Side-chain replacements in a nanobody against a DUF3013 family protein

The target is a DUF3013 family protein from Lactobacillaceae, possibly just one domain of it.

Target sequence: MKFDLLDFLKLGLSKLDFDGQLELSWNKEQHTFTIEITFVMEKKARALFLDMTGETSPKPAITFVDAILLYDRVFFDPRRVQDDYLVCLPFDGQKGWELAKGEALLTYLQILLDNSQSDLIEFLNSSDSSKITLFELEWSAEEFSRILAEKRQVQDKDYWLAYPKL

Starting nanobody, numbered sequentially along the chain: QVQLVESGGGLVQAGGSLRLSCAASGFTFDNYFVAWYRQAPGKEREWVAAINSDGSVTRYADSVKGRFTISRDNAKNTVYLQMNSLKPEDTAVYYCNVEDLDGYDVDEDYWGQGTQVTVSA

Co-folded model of the target and the binder:
Amino acid sequence: MKFDLLDFLKLGLSKLDFDGQLELSWNKEQHTFTIEITFVMEKKARALFLDMTGETSPKPAITFVDAILLYDRVFFDPRRVQDDYLVCLPFDGQKGWELAKGEALLTYLQILLDNSQSDLIEFLNSSDSSKITLFELEWSAEEFSRILAEKRQVQDKDYWLAYPKL
Amino acid sequence: QVQLVESGGGLVQAGGSLRLSCAASGFTFDNYFVAWYRQAPGKEREWVAAINSDGSVTRYADSVKGRFTISRDNAKNTVYLQMNSLKPEDTAVYYCNVEDLDGYDVDEDYWGQGTQVTVSA
Repeated sequence: MKFDLLDFLKLGLSKLDFDGQLELSWNKEQHTFTIEITFVMEKKARALFLDMTGETSPKPAITFVDAILLYDRVFFDPRRVQDDYLVCLPFDGQKGWELAKGEALLTYLQILLDNSQSDLIEFLNSSDSSKITLFELEWSAEEFSRILAEKRQVQDKDYWLAYPKL
Repeated sequence: QVQLVESGGGLVQAGGSLRLSCAASGFTFDNYFVAWYRQAPGKEREWVAAINSDGSVTRYADSVKGRFTISRDNAKNTVYLQMNSLKPEDTAVYYCNVEDLDGYDVDEDYWGQGTQVTVSA
């Protein structure tokens, strides 16, 4: 069988090094893919030595969610919802994506995940409540473009990850 | 510079036909999604039809299916909207909208200035 865009995303996301959860969804009606990113961090409160009562405290867990939308603009206009996503990336409804763009996404997503885990740890370890900021990923178009350009130098530009046939 | 120019609008009686054109200059359509939108006075802009980069996939709003046909000629850097069986409710300014398939988010898409279509009863 042919190796299409869905196959590429399933395999590539499963290989990323990430302590949280990555979930891929395909909306066949809207012709979209969603990559949902869930960070789960245990707040390592100095667990406080509860030896006197014998009770162990449950470790608090904090979750943050972000997502990447891939869309076929013929079927879906992301303008109303794009603020709900880290980024919205178009694909062609027949040809899908260049392999280089798929490789660039996976490469850049690994970088974002690595950096965000460090940032999240710092956020959770802060004791200063006056520094209340929302934790969220930040997409850099410039960094993605640079990585894409690198992948285009080494990948077969004629290899495409087609949209799955229904 | 990068420009989109719609043309082909005008006044036509109900049941008539018009063909709109959207021509690009400063860039080529080869890697672009293209859509037609329309906006009637006092209403929000609404999507009408869309076509992928090579024309192999097209889609239409329910209100225009069977009457309108979108097509493209990438050699002429032009997209067309053939409008048949026109109705007074088709009266609007028609815009073409393009999006680079290498882009991200729609903030960097392009719009034309629009062409008026008026359908009299």

All structures and binding effects here are computed predictions, with no experimental measurement behind them.

Trial 1 concerns E99H+G103A+V106L, all in the binder's CDR3. The set is predicted to help binding. E99 hydrogen-bonds to target Y71 and forms a salt bridge with R73. Histidine gives up the salt bridge but keeps the hydrogen bond, and its ring lies against Y71, R73 and P90. The longer L106 extends its packing from target P78 and R79 to Q82, while its backbone hydrogen bond moves from Q82 to R79. A103, like the glycine, only grazes the target. Elsewhere, binder F33 picks up target P90, and binder L101 picks up F91 and W160. Broader packing may explain the gain, though no single replacement can be credited. This variant becomes the reference.

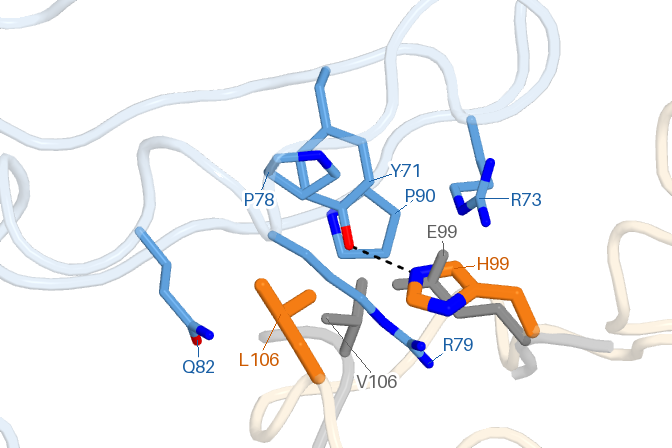
V106L and E99H near target Y71, R73, P78, R79, Q82 and P90, with old side chains in gray, new ones in orange and target residues in blue. Only one of the repeated predictions is pictured each time, with dashes for its possible hydrogen bonds; only those that persist from model to model count as bonds in the text.

Trial 2 makes Y104V in CDR3, after which the nanobody is predicted to bind more strongly. Tyrosine rests on target L89, A141 and F144, and valine keeps L89 and A141. A compact nonpolar side chain may fit this hydrophobic patch more easily, although the contacts alone do not show why. Y104V joins the reference.

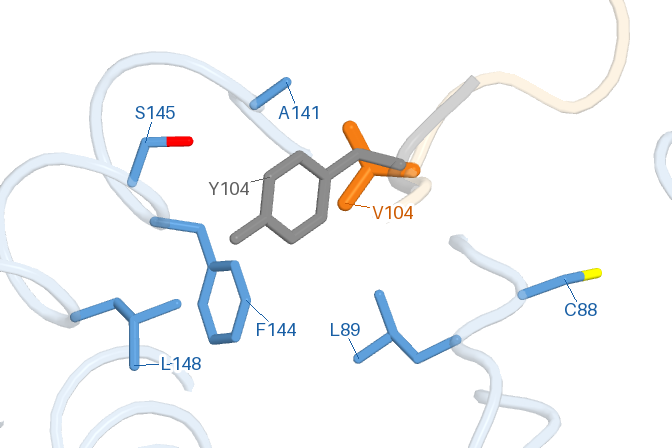
Y104V beside target L89, A141 and F144.

Trial 3 assesses S53Y+H99D+V104E; the predicted verdict is strongly detrimental. In CDR2, Y53 trades serine's hydrogen bond to target D92 for packing there and a hydrogen bond to K95. D99 still hydrogen-bonds to target Y71 and restores the R73 salt bridge, but no longer packs against Y71 or P90. E104 hydrogen-bonds to target W139, yet places a charge among L89, A141 and F144. That charge and the thinner packing around P90, which binder F33 also leaves, may outweigh the new polar contacts. The individual effects cannot be separated, and the reference stands.

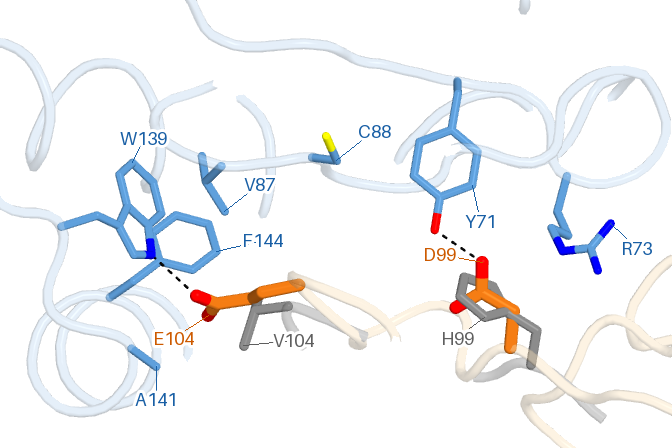
V104E and H99D with target Y71, R73, W139, A141 and F144.

Trial 4 is D100E in CDR3. Bottom line: poorer predicted binding. Both acids sit at the margin of the interface, just brushing target P90, so the contacts do not explain the loss. The reference keeps D100.

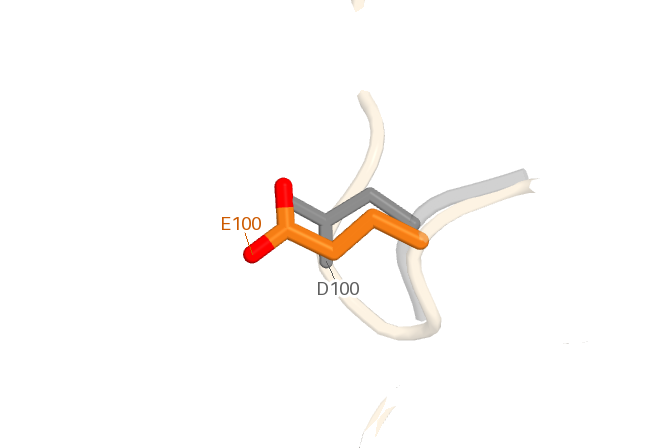
D100E, with no target residue near enough to be drawn.

Trial 5 turns to D109E, also in CDR3. It is predicted to hurt binding badly. Aspartate forms salt bridges with target R73 and R79, whereas glutamate pairs only with R79. Binder Y37 gains a hydrogen bond to R79, but H99 loses its packing on target Y71 and R73, and binder L101 comes away from W160. The charge is the same, so the extra methylene probably misplaces the carboxylate and unsettles the loop. D109 stays.

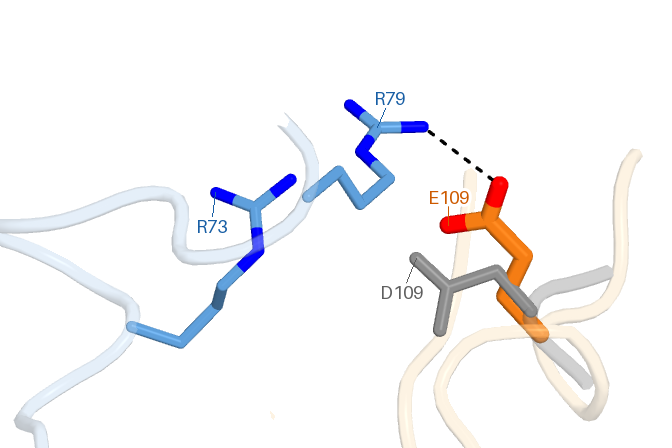
D109E next to target R73 and R79.

Trial 6 introduces N52H+S56H+L101Y, following which the nanobody is expected to bind far more weakly. In the reference's CDR2, N52 hydrogen-bonds to target D92 and S56 skims Q94. In CDR3, L101 packs against target F91, D92 and W160. The variant has no reliable modelled placement on the target, so its contacts cannot be read, and this trial alone cannot assign the cause. The reference is unchanged.

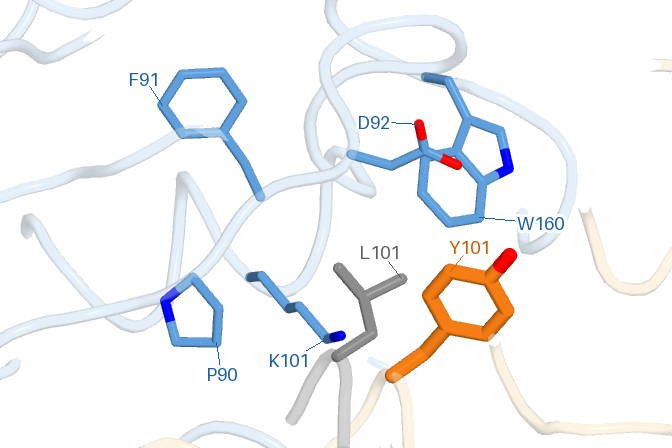
L101Y with target P90, F91, D92, K101 and W160.

Trial 7 assesses S53T in CDR2; the predicted verdict is beneficial. Threonine preserves serine's side-chain hydrogen bond to target D92 and adds one from its backbone, and neighboring binder N52 now packs against D92 too. The branched side chain may steady the loop in a shape that suits this aspartate. S53T is carried forward in the reference.

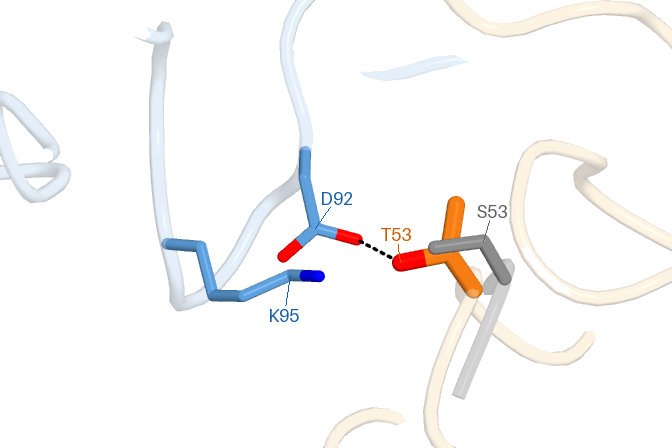
S53T near target D92 and K95.

Trial 8 takes L101Y alone. Bottom line: predicted binding is essentially unaffected. Tyrosine keeps the packing on target W160 and the backbone hydrogen bond to target K101. It leaves F91 and D92, instead packing on target W97 and K101 and hydrogen-bonding to E98. Binder F33 meanwhile exchanges target V74 for F91. The gains and losses appear to cancel, which points toward the histidines as the likelier problem in trial 6. The reference retains leucine.

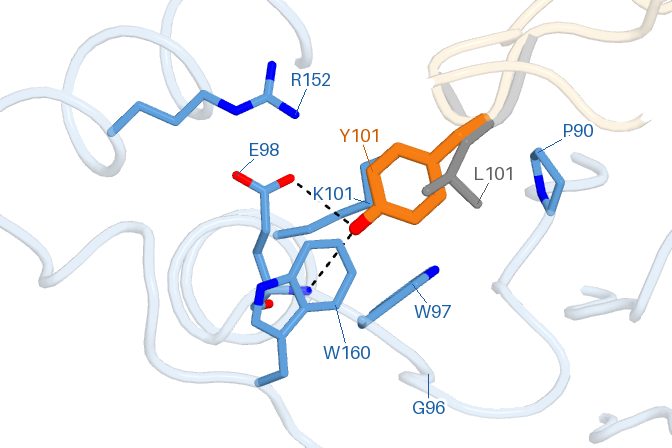
L101Y among target W97, E98, K101 and W160.

Trial 9 concerns N52Y in CDR2. It is predicted to hurt binding severely. Asparagine both hydrogen-bonds to target D92 and nestles against it, while with tyrosine the complex cannot be modelled with confidence. A plausible reading is that this spot needs a small polar group and has little room for a ring, which would also fit trial 6. N52 stays.

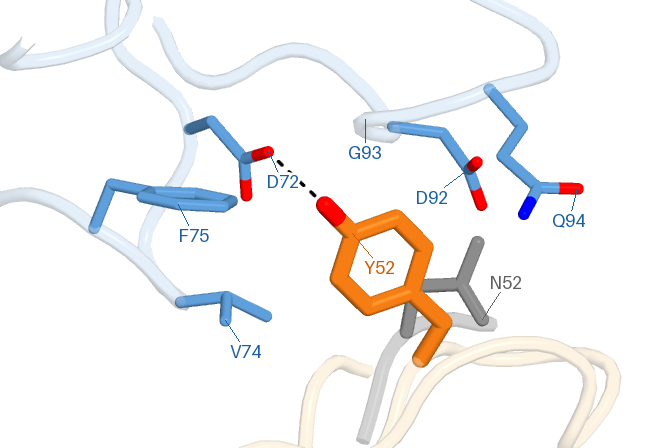
N52Y with target V74, F75, D92, G93 and Q94.

Trial 10 makes F33W in CDR1, after which predicted binding is much weaker. Phenylalanine sits against target R73, V74, P90 and D92. Tryptophan keeps all of these, reaches F91 and hydrogen-bonds to D72, so the contacts do not account for the drop. The site may be closely matched to phenylalanine's shape, with the larger ring fitting only under strain. The reference keeps F33.

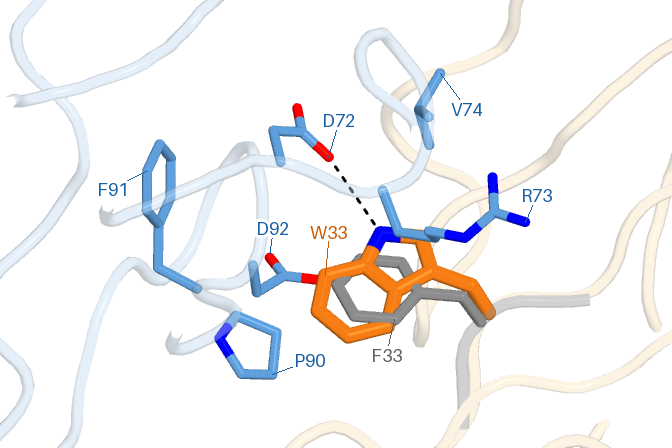
F33W surrounded by target D72, R73, V74, P90, F91 and D92.

Trial 11 assesses R59I in CDR2; the predicted verdict is strongly detrimental. Arginine lies along target V74 and F75 and donates a hydrogen bond to the V74 backbone. Isoleucine keeps the packing but cannot make that bond. Some contacts form elsewhere, but binder F33 loses target P90, binder L101 loses W160, and binder D102 loses its salt bridge to target K101. Arginine's long reach and polar tip may help position the whole nanobody. R59 is retained.

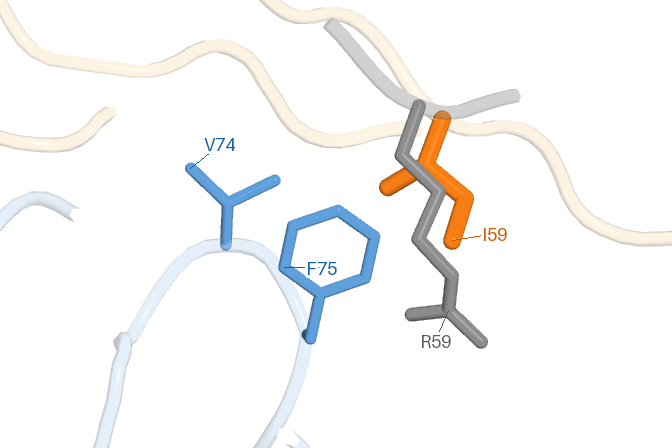
R59I against target V74 and F75.

Trial 12 is F33I+N52M+D54E, spanning CDR1 and CDR2. Bottom line: far poorer predicted binding. I33 touches only target D92, giving up R73, V74 and P90. M52 packs on target D92, K95 and W160 but lacks asparagine's hydrogen bond. E54 swaps an unfavorable approach to the like-charged D92 for a salt bridge with target K95. That electrostatic relief presumably cannot offset the losses at positions 33 and 52, though the three effects are entangled. The reference stands.

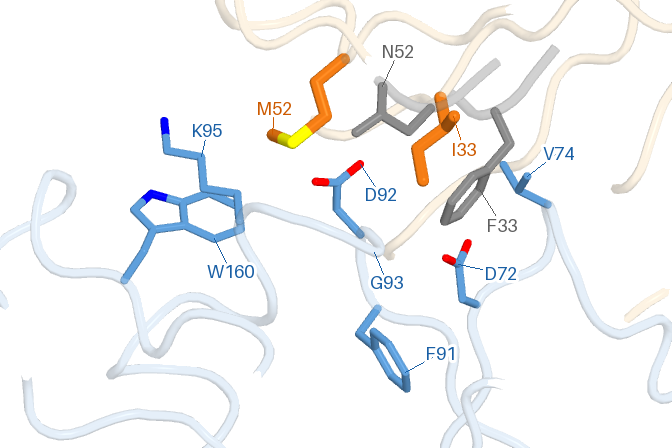
F33I and N52M near target V74, F91, D92, K95 and W160.

Trial 13 turns to H99M in CDR3. It is predicted to hurt binding. Methionine covers the same target residues, Y71, R73 and P90, but drops the hydrogen bond to Y71. Binder F33 also shifts from P90 to F91, and binder D102 loses its salt bridge to target K101. Histidine seems to suit the site by combining packing with a hydrogen bond, and it stays.

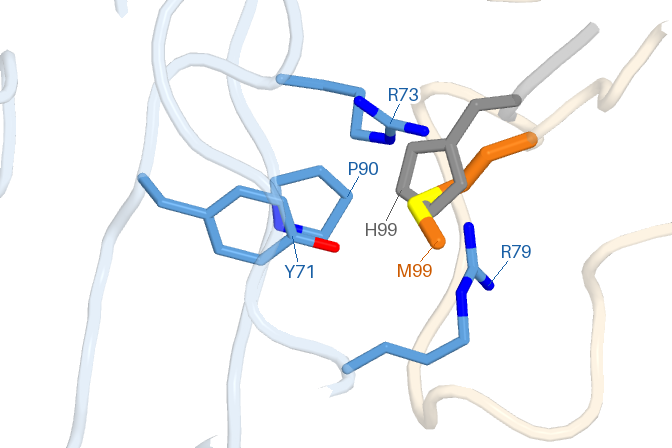
H99M with target Y71, R73, R79 and P90.

Trial 14 introduces N52H+R59Q+A103S, following which the nanobody is expected to bind much more weakly. The set alters the CDR2 residues that hydrogen-bond to target D92 and the V74 backbone, along with a CDR3 alanine that only grazes C88, L89 and P90. No dependable binding geometry emerges. The result agrees with the earlier sensitivity of positions 52 and 59 without isolating either, and the reference is unchanged.

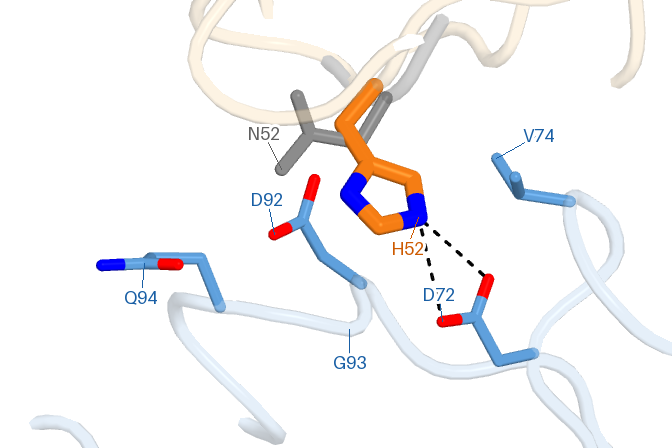
N52H near target D72, V74, D92, G93 and Q94.

Trial 15 assesses V57L in CDR2; the predicted verdict is inconsequential. Valine packs on target F75, and leucine also reaches V74 and G93. The site apparently accepts either aliphatic side chain, with little to gain from the extra reach. The reference keeps V57.

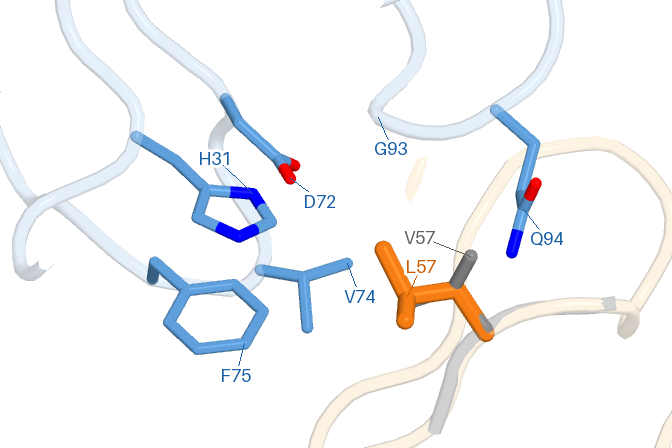
V57L beside target V74, F75 and G93.

The best design overall is the reference from trial 7, carrying S53T+E99H+G103A+Y104V+V106L. Its interface is modelled with confidence, and it is predicted to bind far better than the starting nanobody.

Final sequence: QVQLVESGGGLVQAGGSLRLSCAASGFTFDNYFVAWYRQAPGKEREWVAAINTDGSVTRYADSVKGRFTISRDNAKNTVYLQMNSLKPEDTAVYYCNVHDLDAVDLDEDYWGQGTQVTVSA

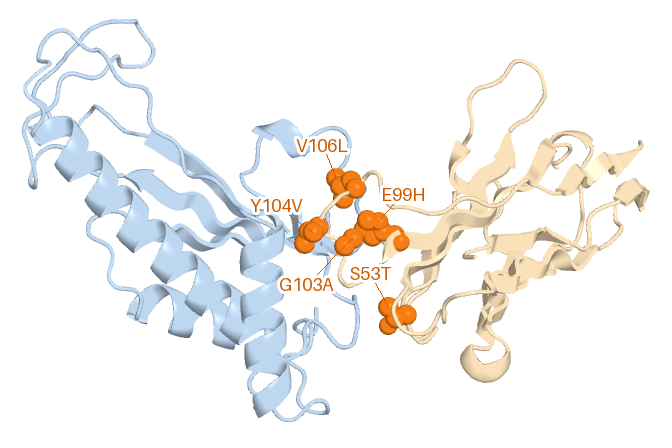
The final complex, with the target in pale blue, the binder in pale orange and side chains that differ from the start as orange spheres.

For this target, the predictions favor a close fit over added bulk. Around target Y71, R73, V74 and P90, they prefer phenylalanine at binder position 33 and, at 99, a histidine that both packs and hydrogen-bonds. Target D92 is best met by small polar side chains, binder N52 and T53. Binder R59 supplies a long hydrogen-bond donor for the target V74 backbone, and the short acid D109 suits the R73 and R79 pair. Compact, nonpolar V104 is favored against target L89 and A141. Binder L106 covers target P78, R79 and Q82, though it is tested only in combination. Position 57 tolerates valine or leucine, and 101 leucine or tyrosine.

The predictions argue against a larger ring at 33, a bulky residue at 52, a purely nonpolar side chain at 59 or 99, and lengthening the aspartates at 100 or 109. Evidence against isoleucine at 33, tyrosine at 53 and acids at 99 or 104 is less direct, since it comes only from combined replacements.